# Designing a minibinder against a DUF6673 protein

The target is a DUF6673 domain-containing protein from Lachnospiraceae.

Target sequence: MKQIKVKILGVELESPLLNPEIAKHYEEGLLTVVKKSHQAQTCKSNSESIKMMCSSVIEFIDDVFGAGSAKRVLGDDTDLLTCLDAFEELSEIYEKQVNLLIEEKYEQVKKKAEIKDGN

Starting binder: NRELLRRFKRVLEEYIEILEELIEELEEEPEDNSEEIERVETAIELAEEAIEAINANPEANMWDLIPYSLVVIYAGSIIRQTTGLLRYQRRAQ

Predicted starting complex, target first:
Amino acid sequence: MKQIKVKILGVELESPLLNPEIAKHYEEGLLTVVKKSHQAQTCKSNSESIKMMCSSVIEFIDDVFGAGSAKRVLGDDTDLLTCLDAFEELSEIYEKQVNLLIEEKYEQVKKKAEIKDGN
Amino acid sequence: NRELLRRFKRVLEEYIEILEELIEELEEEPEDNSEEIERVETAIELAEEAIEAINANPEANMWDLIPYSLVVIYAGSIIRQTTGLLRYQRRAQ
């Protein structure tokens, strides 16, 4: 599968983001983080609430980019604000980073079609 | 925080209008868009639930604001993904 490189919080990650199963993990992961943030409102302590939300972002990154990816982006010790920044960047990766690659491929195909009619 | 809650509500209301229009556009296309329609409907449901929560408890604390902000981010992502899908489908016609 073709690996696609993206940056999250300045860290380069790669994943086969145009593979259907990975794209499904991404879609499900976005929704799961939102649902976990709602569940975190019922935690007994701020520490538990922060842990639940951070864990959901860590799991999301690792599900899409592979084990150890969240540690590279967030470090060994992370915090809620860093995790929320990562989530926002993650929500934008297809629009801002992946679709540019698709558009570049499309332009290459168009150029080949124009050249073949040179006669 | 009350001003921030008003901003979240207004953004969510605008997003719901856009999402509802996107469902109509998806239904007009010849493709089977049922999975995308389900994702758009989920985003609407989350946005409506957030608005109801804001209305029911207008004295938000900082912890209440986090789920609302994530709903805004998620719904915005669904709008962008769906708009891209429609643009692709229309080019194929």
């Amino acid at each position: 599968m073709k690996q696609i490189k993206v940056k999250i919080l300045g860290v380069e990650l790669e994943s086969p983001l145009l593979n259907p199963e990975i794209a499904k993990h991404y879609e499900e992961g976005l929704l799961t983080v939102v649902k976990k943030s709602h569940q975190a409102q019922t935690c007994k302590s701020n520490s538990e609430s922060i842990k639940m939300m951070c864990s959901s972002v860590i799991e999301f990154i690792d599900d899409v980019f592979g084990a150890g990816s969240a540690k590279r982006v967030l470090g060994d010790d992370t915090d809620l604000l860093t995790c929320l920044d990562a989530f926002e960047e993650l929500s934008e990766i297809y629009e801002k980073q992946v679709n540019l690659l698709i558009e570049e491929k499309y332009e290459q195909v168009k150029k080949k079609a124009e050249i073949k009619d040179g006669n | 925080n009350r001003e921030l809650l008003r901003r979240f509500k207004r953004v969510l209301e605008e997003y719901i209008e856009i999402l509802e229009e996107l469902i109509e556009e998806l239904e007009e296309e010849p493709e089977d868009n049922s999975e995308e329609i389900e994702r758009v409907e989920t985003a609407i449901e989350l946005a409506e639930e957030a608005i109801e929560a804001i209305n029911a408890n207008p004295e938000a604390n900082m912890w209440d604001l986090i789920p609302y902000s994530l709903v805004v981010i998620y719904a915005g992502s669904i709008i962008r993904q769906t708009t891209g899908l429609l643009r692709y489908q229309r080019r194929a016609q």

Every structure and binding outcome here is predicted, and none has been measured.

## The binder's third helix and neighbouring contacts

Does the Trp63Thr and Ile73Glu variant lose affinity for the target?

Result: Yes, predicted affinity falls. Both edits lie in binder helix 3. Trp63 hydrogen-bonds to target Asn46 and rests against Ile50 and Met53, whereas threonine only grazes the surface. Glu73 keeps isoleucine's contacts with target Phe87 and Glu88, but brings two negative charges together. Either edit could be responsible.

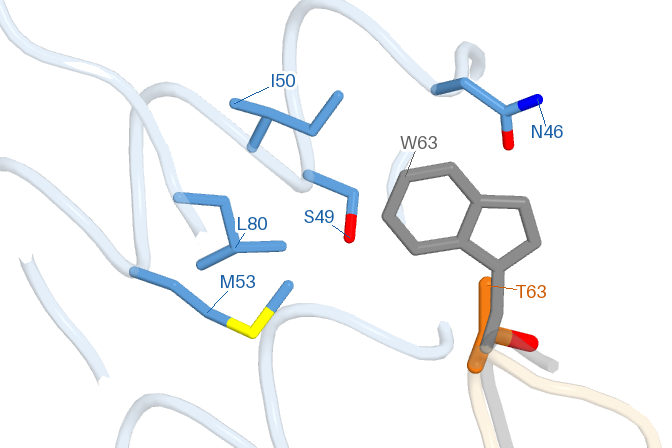
Trp63Thr near target Asn46, Ile50 and Met53, with the old side chain gray, the new one orange and target residues blue. Only one of the repeated predictions is pictured each time, with dashes for its possible hydrogen bonds; only those that persist from model to model count as bonds in the text.

Is the Arg39Lys and Tyr74Ile variant worse at binding than the best design so far, still the starting sequence?

Result: Yes, it is predicted to be far worse. Arg39, in helix 2, forms a salt bridge with target Glu27, and Tyr74, in helix 3, covers the target's hydrophobic Leu30, Leu31 and Val34. The variant cannot be placed reliably, so its contacts are unknown.

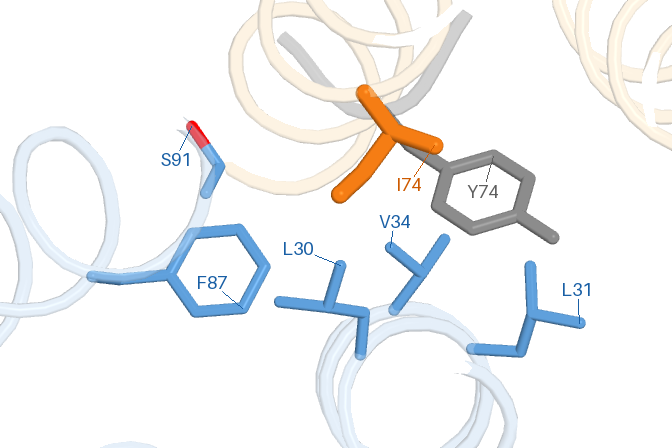
Tyr74Ile beside target Leu30, Leu31 and Val34.

Does the Asp64Asn and Tyr74Phe variant hold onto the target as well as before?

Result: No, its modelled hold is much weaker. Asn64, in helix 3, loses aspartate's hydrogen bond to target Gln41. Phe74 meets the same three target residues as tyrosine, so the lost bond or the missing hydroxyl may matter.

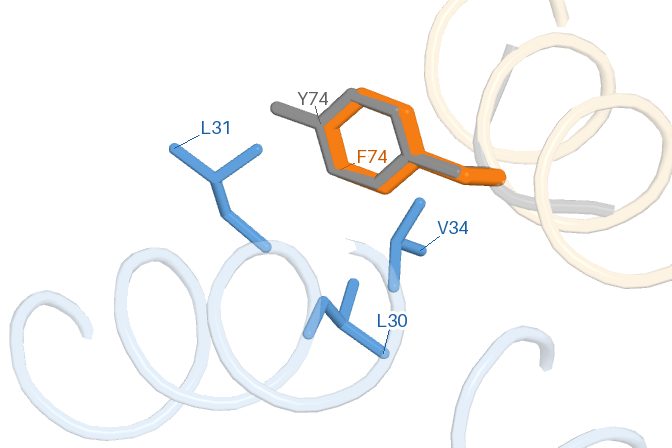
Tyr74Phe with target Leu30, Leu31 and Val34.

Should I expect Leu46Tyr and Arg80Gly to leave binding intact, or change it?

Result: Expect it to stay about the same. In helix 2, Leu46 hardly reaches the target, while tyrosine lies against target Leu31, Val34 and Lys35. In helix 3, Gly80 gives up the salt bridge to target Glu95. A gain may offset a loss, or both may be minor. Neither edit is kept.

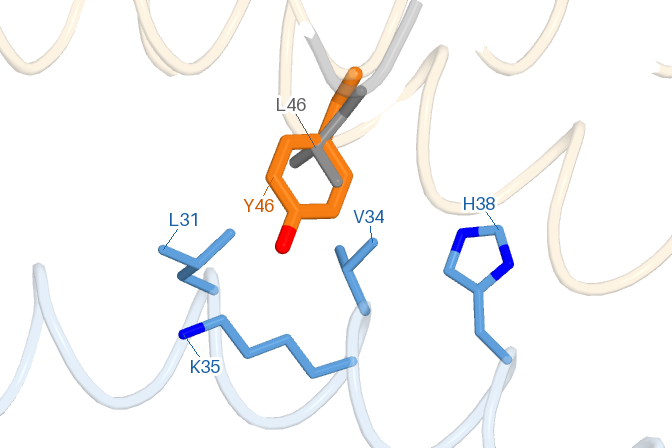
Leu46Tyr near target Leu31, Val34 and Lys35.

Does the Tyr74Trp and Arg80Tyr variant lose affinity?

Result: Yes, the predicted loss is large. Trp74 still covers the hydrophobic patch, and Tyr80 touches target Glu95 without a salt bridge. Because the Gly80 variant tolerated losing that bridge, suspicion falls on how the bulky rings fit.

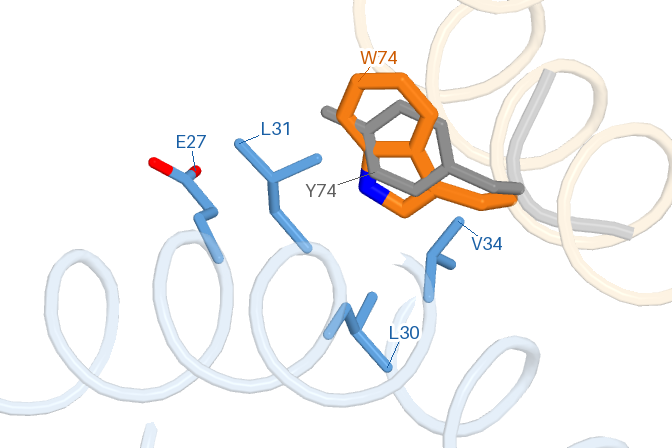
Tyr74Trp with target Glu27, Leu30, Leu31 and Val34.

Is the Leu70Gln and Arg91His variant a worse binder than the best design so far?

Result: Yes, far worse in the prediction. Leu70, midway along helix 3, sits against target Leu84 and Phe87, and glutamine keeps only Phe87. His91, near the binder's C-terminus, still meets target Tyr106, while binder Trp63 loses its hydrogen bond. A polar amide among hydrophobic side chains is a plausible cause.

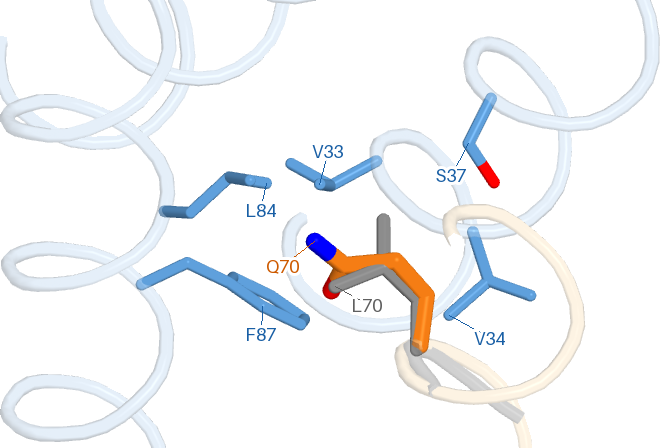
Leu70Gln near target Val34, Leu84 and Phe87.

## The C-terminal end and the length of helix 3

Does the Glu35Asp and Tyr88Ile variant hold on as well as before?

Result: Yes, and it is predicted to hold on better. Position 35, in helix 2, has no lasting target contact with either residue. Neither does Tyr88, late in helix 3, but isoleucine there settles against target Ile102. This hydrophobic pairing is the likelier source of the gain. Both edits are carried forward.

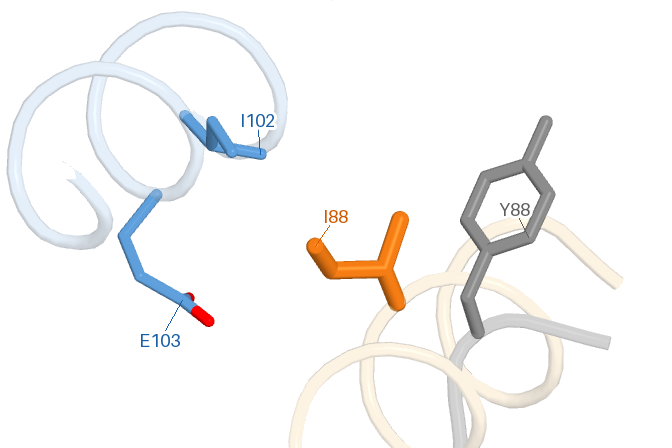
Tyr88Ile beside target Ile102 and Glu103.

Should I expect Arg39Lys and Arg80Asp to preserve binding, or change it?

Result: Expect a change for the worse. Lys39 maintains the salt bridge to target Glu27. Asp80 replaces the bridge to target Glu95 with a meeting of two acids, which probably costs more than simply removing the positive charge.

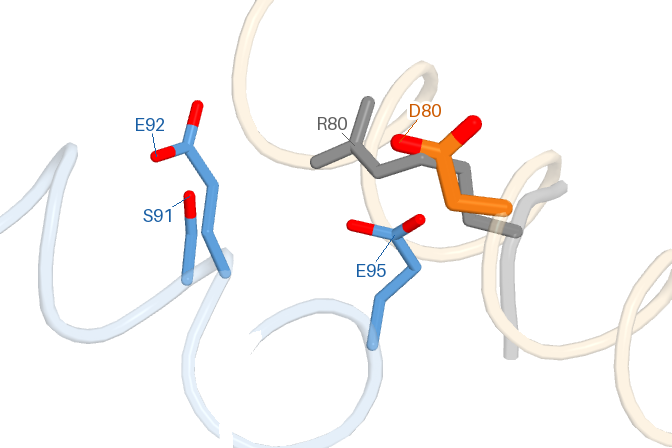
Arg80Asp near target Ser91, Glu92 and Glu95.

Does the Tyr74Glu and Arg80Ser variant lose affinity?

Result: Yes, predicted affinity drops sharply. No trustworthy bound arrangement emerges, so any explanation is tentative. Glutamate would bring a charge to the hydrophobic patch that Tyr74 covers, and serine cannot form a salt bridge with target Glu95.

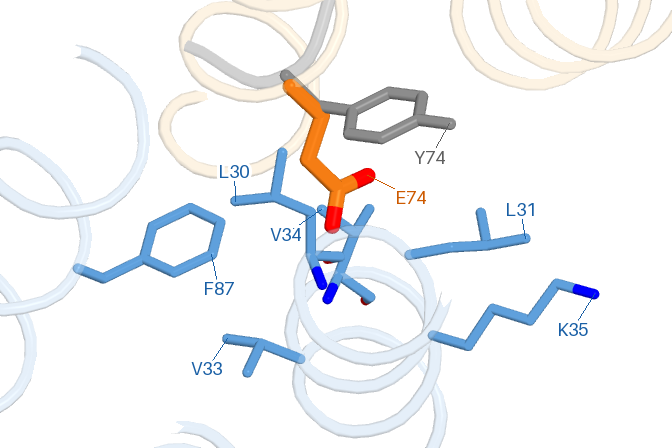
Tyr74Glu, with the variant laid onto the earlier design's pose, near target Leu30, Leu31 and Val34.

Is the Trp63Gln and Ser77Gln variant worse at binding than the best design so far?

Result: Yes, it is computed to be much worse. Gln63 only brushes the region where tryptophan meets target Asn46 and Ile50. Further along helix 3, Gln77 reaches target Leu30 and still touches Ser91, but loses serine's hydrogen bond to the Ser91 backbone. A new bond from binder Gln81 to target Glu27 apparently cannot compensate.

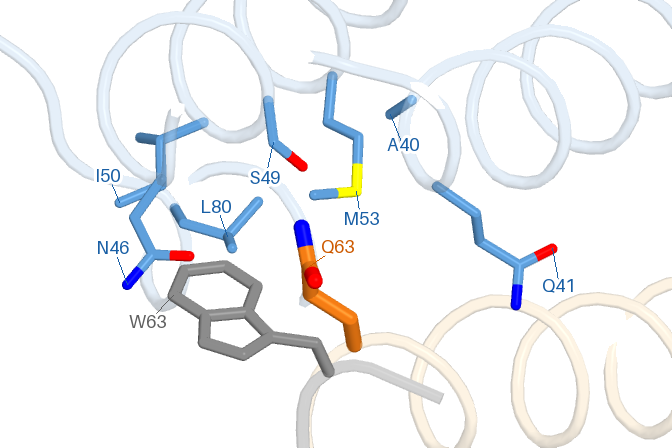
Trp63Gln near target Gln41, Asn46 and Ile50.

## The target helix from Leu30 to Gln41

Does the Pro67Gln and Val71Ile variant hold onto the target as well as before?

Result: Yes, and even better, according to the prediction. Pro67, early in helix 3, rests against target Ser37, His38 and Gln41. Glutamine adds hydrogen bonds to the last two, which proline's side chain cannot make. Binder Trp63 also gains contact with target Ala40, Gln41 and Ser49, though it packs less against Asn46. Position 71 only skims target Val34 either way, so Gln67 probably contributes more. Both edits are kept.

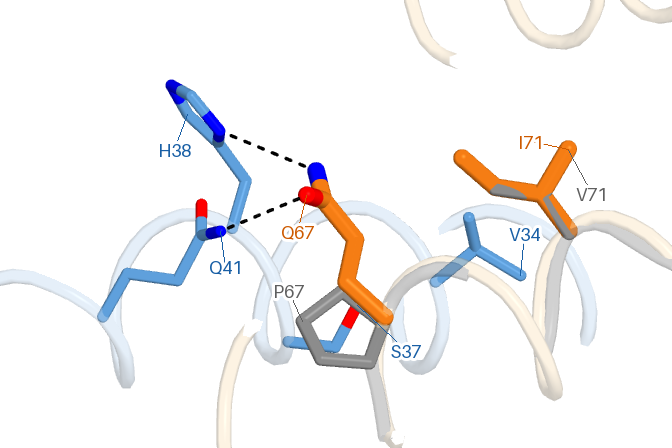
Pro67Gln and Val71Ile with target Val34, Ser37, His38 and Gln41.

Should I expect Trp63Gln and Gln81Phe to leave binding intact, or change it?

Result: Expect it to become far worse. Gln63 trades tryptophan's broad contact, stretching from target Ala40 to Leu80, for a hydrogen bond to target Ser49. Position 81, in helix 3, stays marginal with either residue. Binder Ile66 picks up target Met53, but this second setback with Gln63 suggests glutamine suits the site poorly.

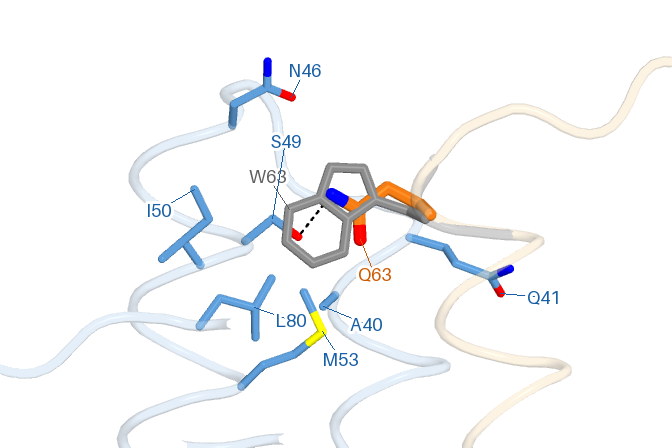
Trp63Gln among target Ala40, Ser49, Ile50, Met53 and Leu80.

Does the Tyr74Arg and Gln81Asn variant lose affinity?

Result: Yes, modelled affinity declines. Arginine's long stem still lies across target Leu30, Leu31 and Val34, perhaps partly imitating tyrosine. Asn81 remains at the fringe, and binder Arg39 loses its salt bridge to target Glu27, which may add to the cost.

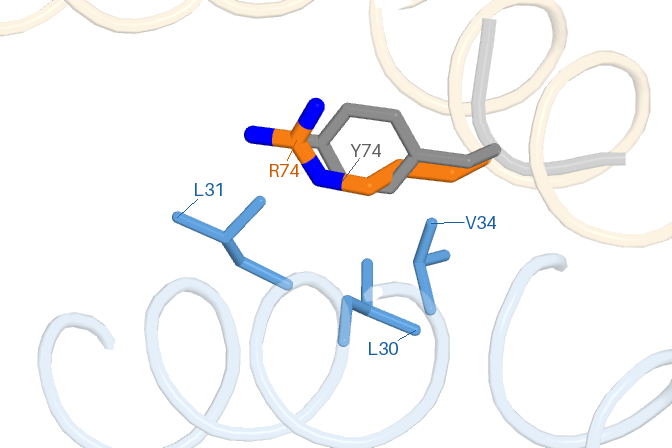
Tyr74Arg against target Leu30, Leu31 and Val34.

Is the Ala47Ser and Gln67Tyr variant worse at binding than the best design so far?

Result: No, it is predicted to be better. Position 47, in helix 2, makes no steady contact before or after. Tyr67 gives up glutamine's hydrogen bonds and lies against target Ser37, His38 and Gln41, suggesting that a broad ring serves well here. Far away, the backbone of binder Arg91 gains a hydrogen bond to target Tyr106. Both edits are carried forward.

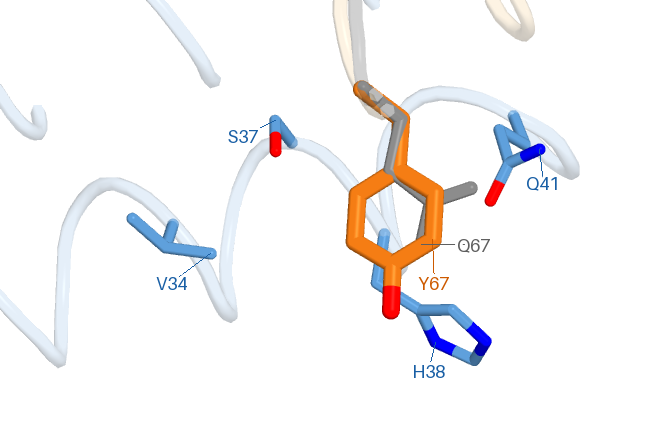
Gln67Tyr with target Ser37, His38 and Gln41.

## Hydrophobic contacts and the periphery

Does the Trp63Ala and Arg91Met variant hold on as well as before?

Result: Yes, about as well in the model. Ala63 retains only target Gln41, but binder Met62 now meets target Asn46 and Ile50, and binder Ile66 shifts from target Leu84 to Met53. These neighbours may cover for the missing ring. Met91 touches target Glu103 and Tyr106, losing the backbone hydrogen bond and a salt bridge to target Glu107. Neither edit is adopted.

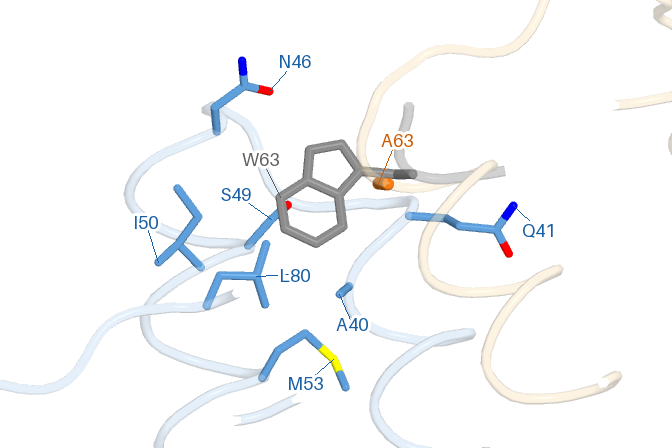
Trp63Ala near target Gln41, Asn46, Ile50 and Met53.

Should I expect Leu70Phe and Gln81Asn to preserve binding, or change it?

Result: Expect it to weaken. Phe70 adds target Val33 and Met53 to leucine's contacts, while binder Trp63 loses target Met53 and binder Ile66 loses target Leu84. The ring may displace its neighbours, although the peripheral Asn81, also present in an earlier weaker variant, could contribute.

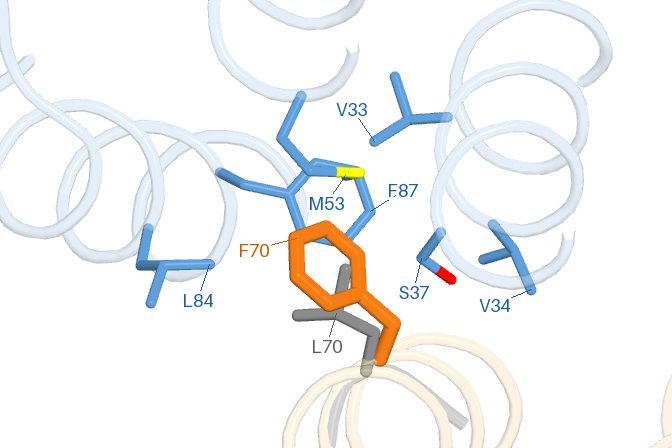
Leu70Phe among target Val33, Met53, Leu84 and Phe87.

Does the Asp35Gly and Pro58Asp variant lose affinity?

Result: No, predicted affinity is essentially preserved. Neither position 35 in helix 2 nor position 58 in a loop engages the target steadily, before or after, which fits the lack of effect. The edits are not kept.

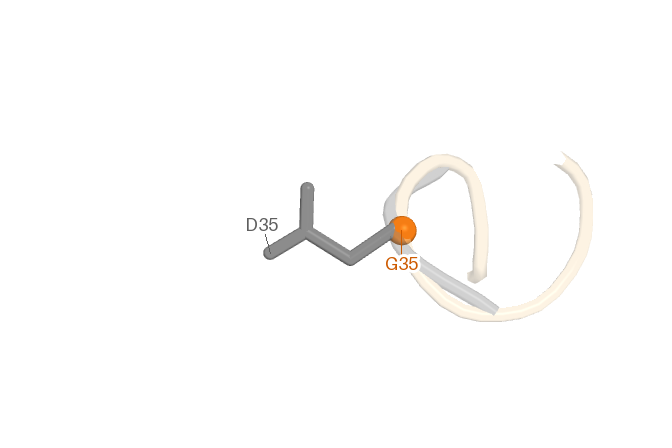
Asp35Gly, with no target residue close enough to be drawn.

Is the Thr42Ile and Tyr74Met variant a worse binder than the best design so far?

Result: Yes, far worse by prediction. Ile42, in helix 2, touches target Leu31 as threonine does, and Met74 meets the same three target residues as tyrosine. The contacts do not explain the drop, though it echoes the other replacements of Tyr74.

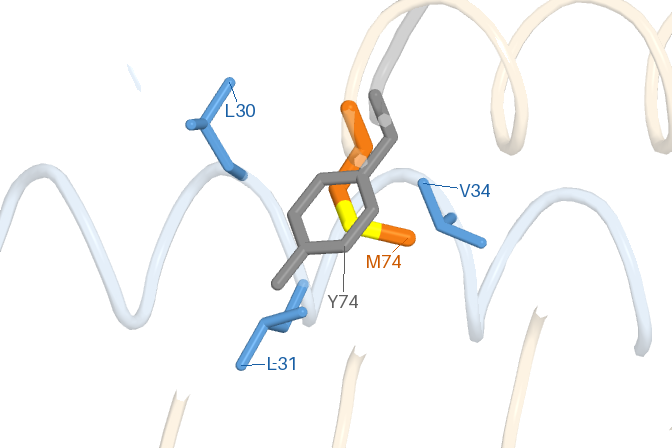
Tyr74Met beside target Leu30, Leu31 and Val34.

Does the Ile66Val and Leu70Tyr variant hold onto the target as well as before?

Result: Yes, its predicted hold is about equal. Like phenylalanine, Tyr70 reaches target Val33 and Met53, while the shorter Val66 withdraws from target Leu84. Binder Trp63 loses target Met53, and binder Arg91 loses its backbone hydrogen bond. Valine may make room for the ring, but nothing is gained overall, and neither edit is kept.

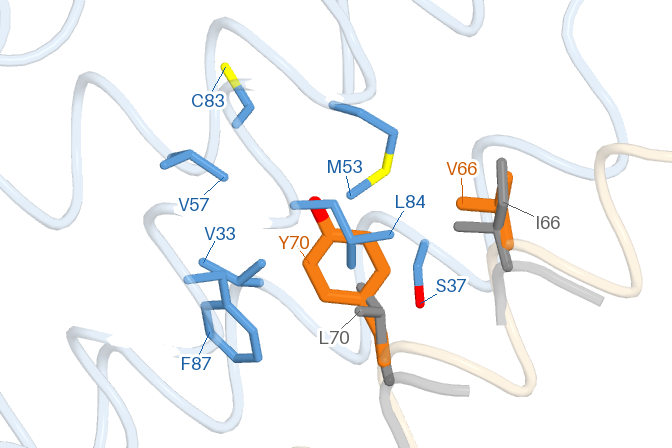
Leu70Tyr and Ile66Val near target Val33, Met53, Leu84 and Phe87.

## The whole interface

The best design overall carries Glu35Asp, Ala47Ser, Pro67Tyr, Val71Ile and Tyr88Ile. It is predicted to bind far better than the start, with a confidently modelled interface.

Final binder: NRELLRRFKRVLEEYIEILEELIEELEEEPEDNSDEIERVETAIELSEEAIEAINANPEANMWDLIYYSLIVIYAGSIIRQTTGLLRIQRRAQ

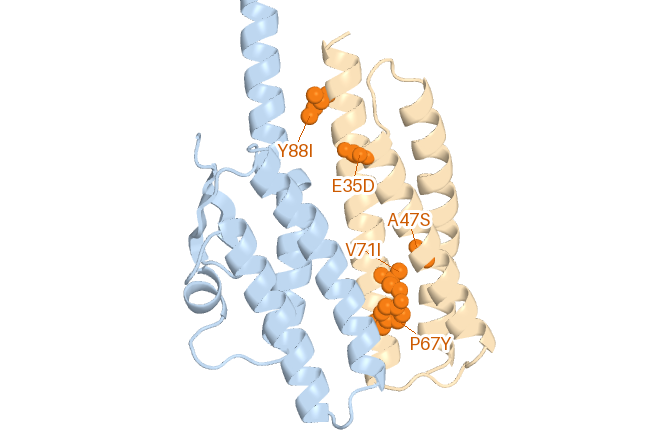
The final complex, with the target pale blue, the binder pale orange and side chains that differ from the start as orange spheres.

## What this target wants

The predictions favor a long helix laid across the target's helices, with hydrophobic side chains at its centre. Because edits come in pairs, each individual preference is an inference.

Tyrosine at binder position 74, over target Leu30, Leu31 and Val34, is the most consistent preference: every variant replacing it fares worse, even with another aromatic residue. Position 70 favors leucine against target Leu84 and Phe87, with tyrosine tolerated alongside Val66. Position 67 favors tyrosine against target Ser37, His38 and Gln41, and position 88 favors isoleucine against target Ile102. Tryptophan suits position 63, although alanine is tolerated in a variant where neighbours fill in.

Around this core, the predictions favor keeping the hydrogen bonds from binder Asp64 to target Gln41 and from binder Ser77 to the target's Ser91 backbone. Binder arginines 39, 80, 87 and 91 complement target glutamates 27, 95, 103 and 107, though variants lacking the bridge at 80 or 91 can hold level.

The predictions disfavor replacing Tyr74, putting glutamine at 70 or glutamine or threonine at 63, and placing acids at 73 or 80, where they face the target's own glutamates.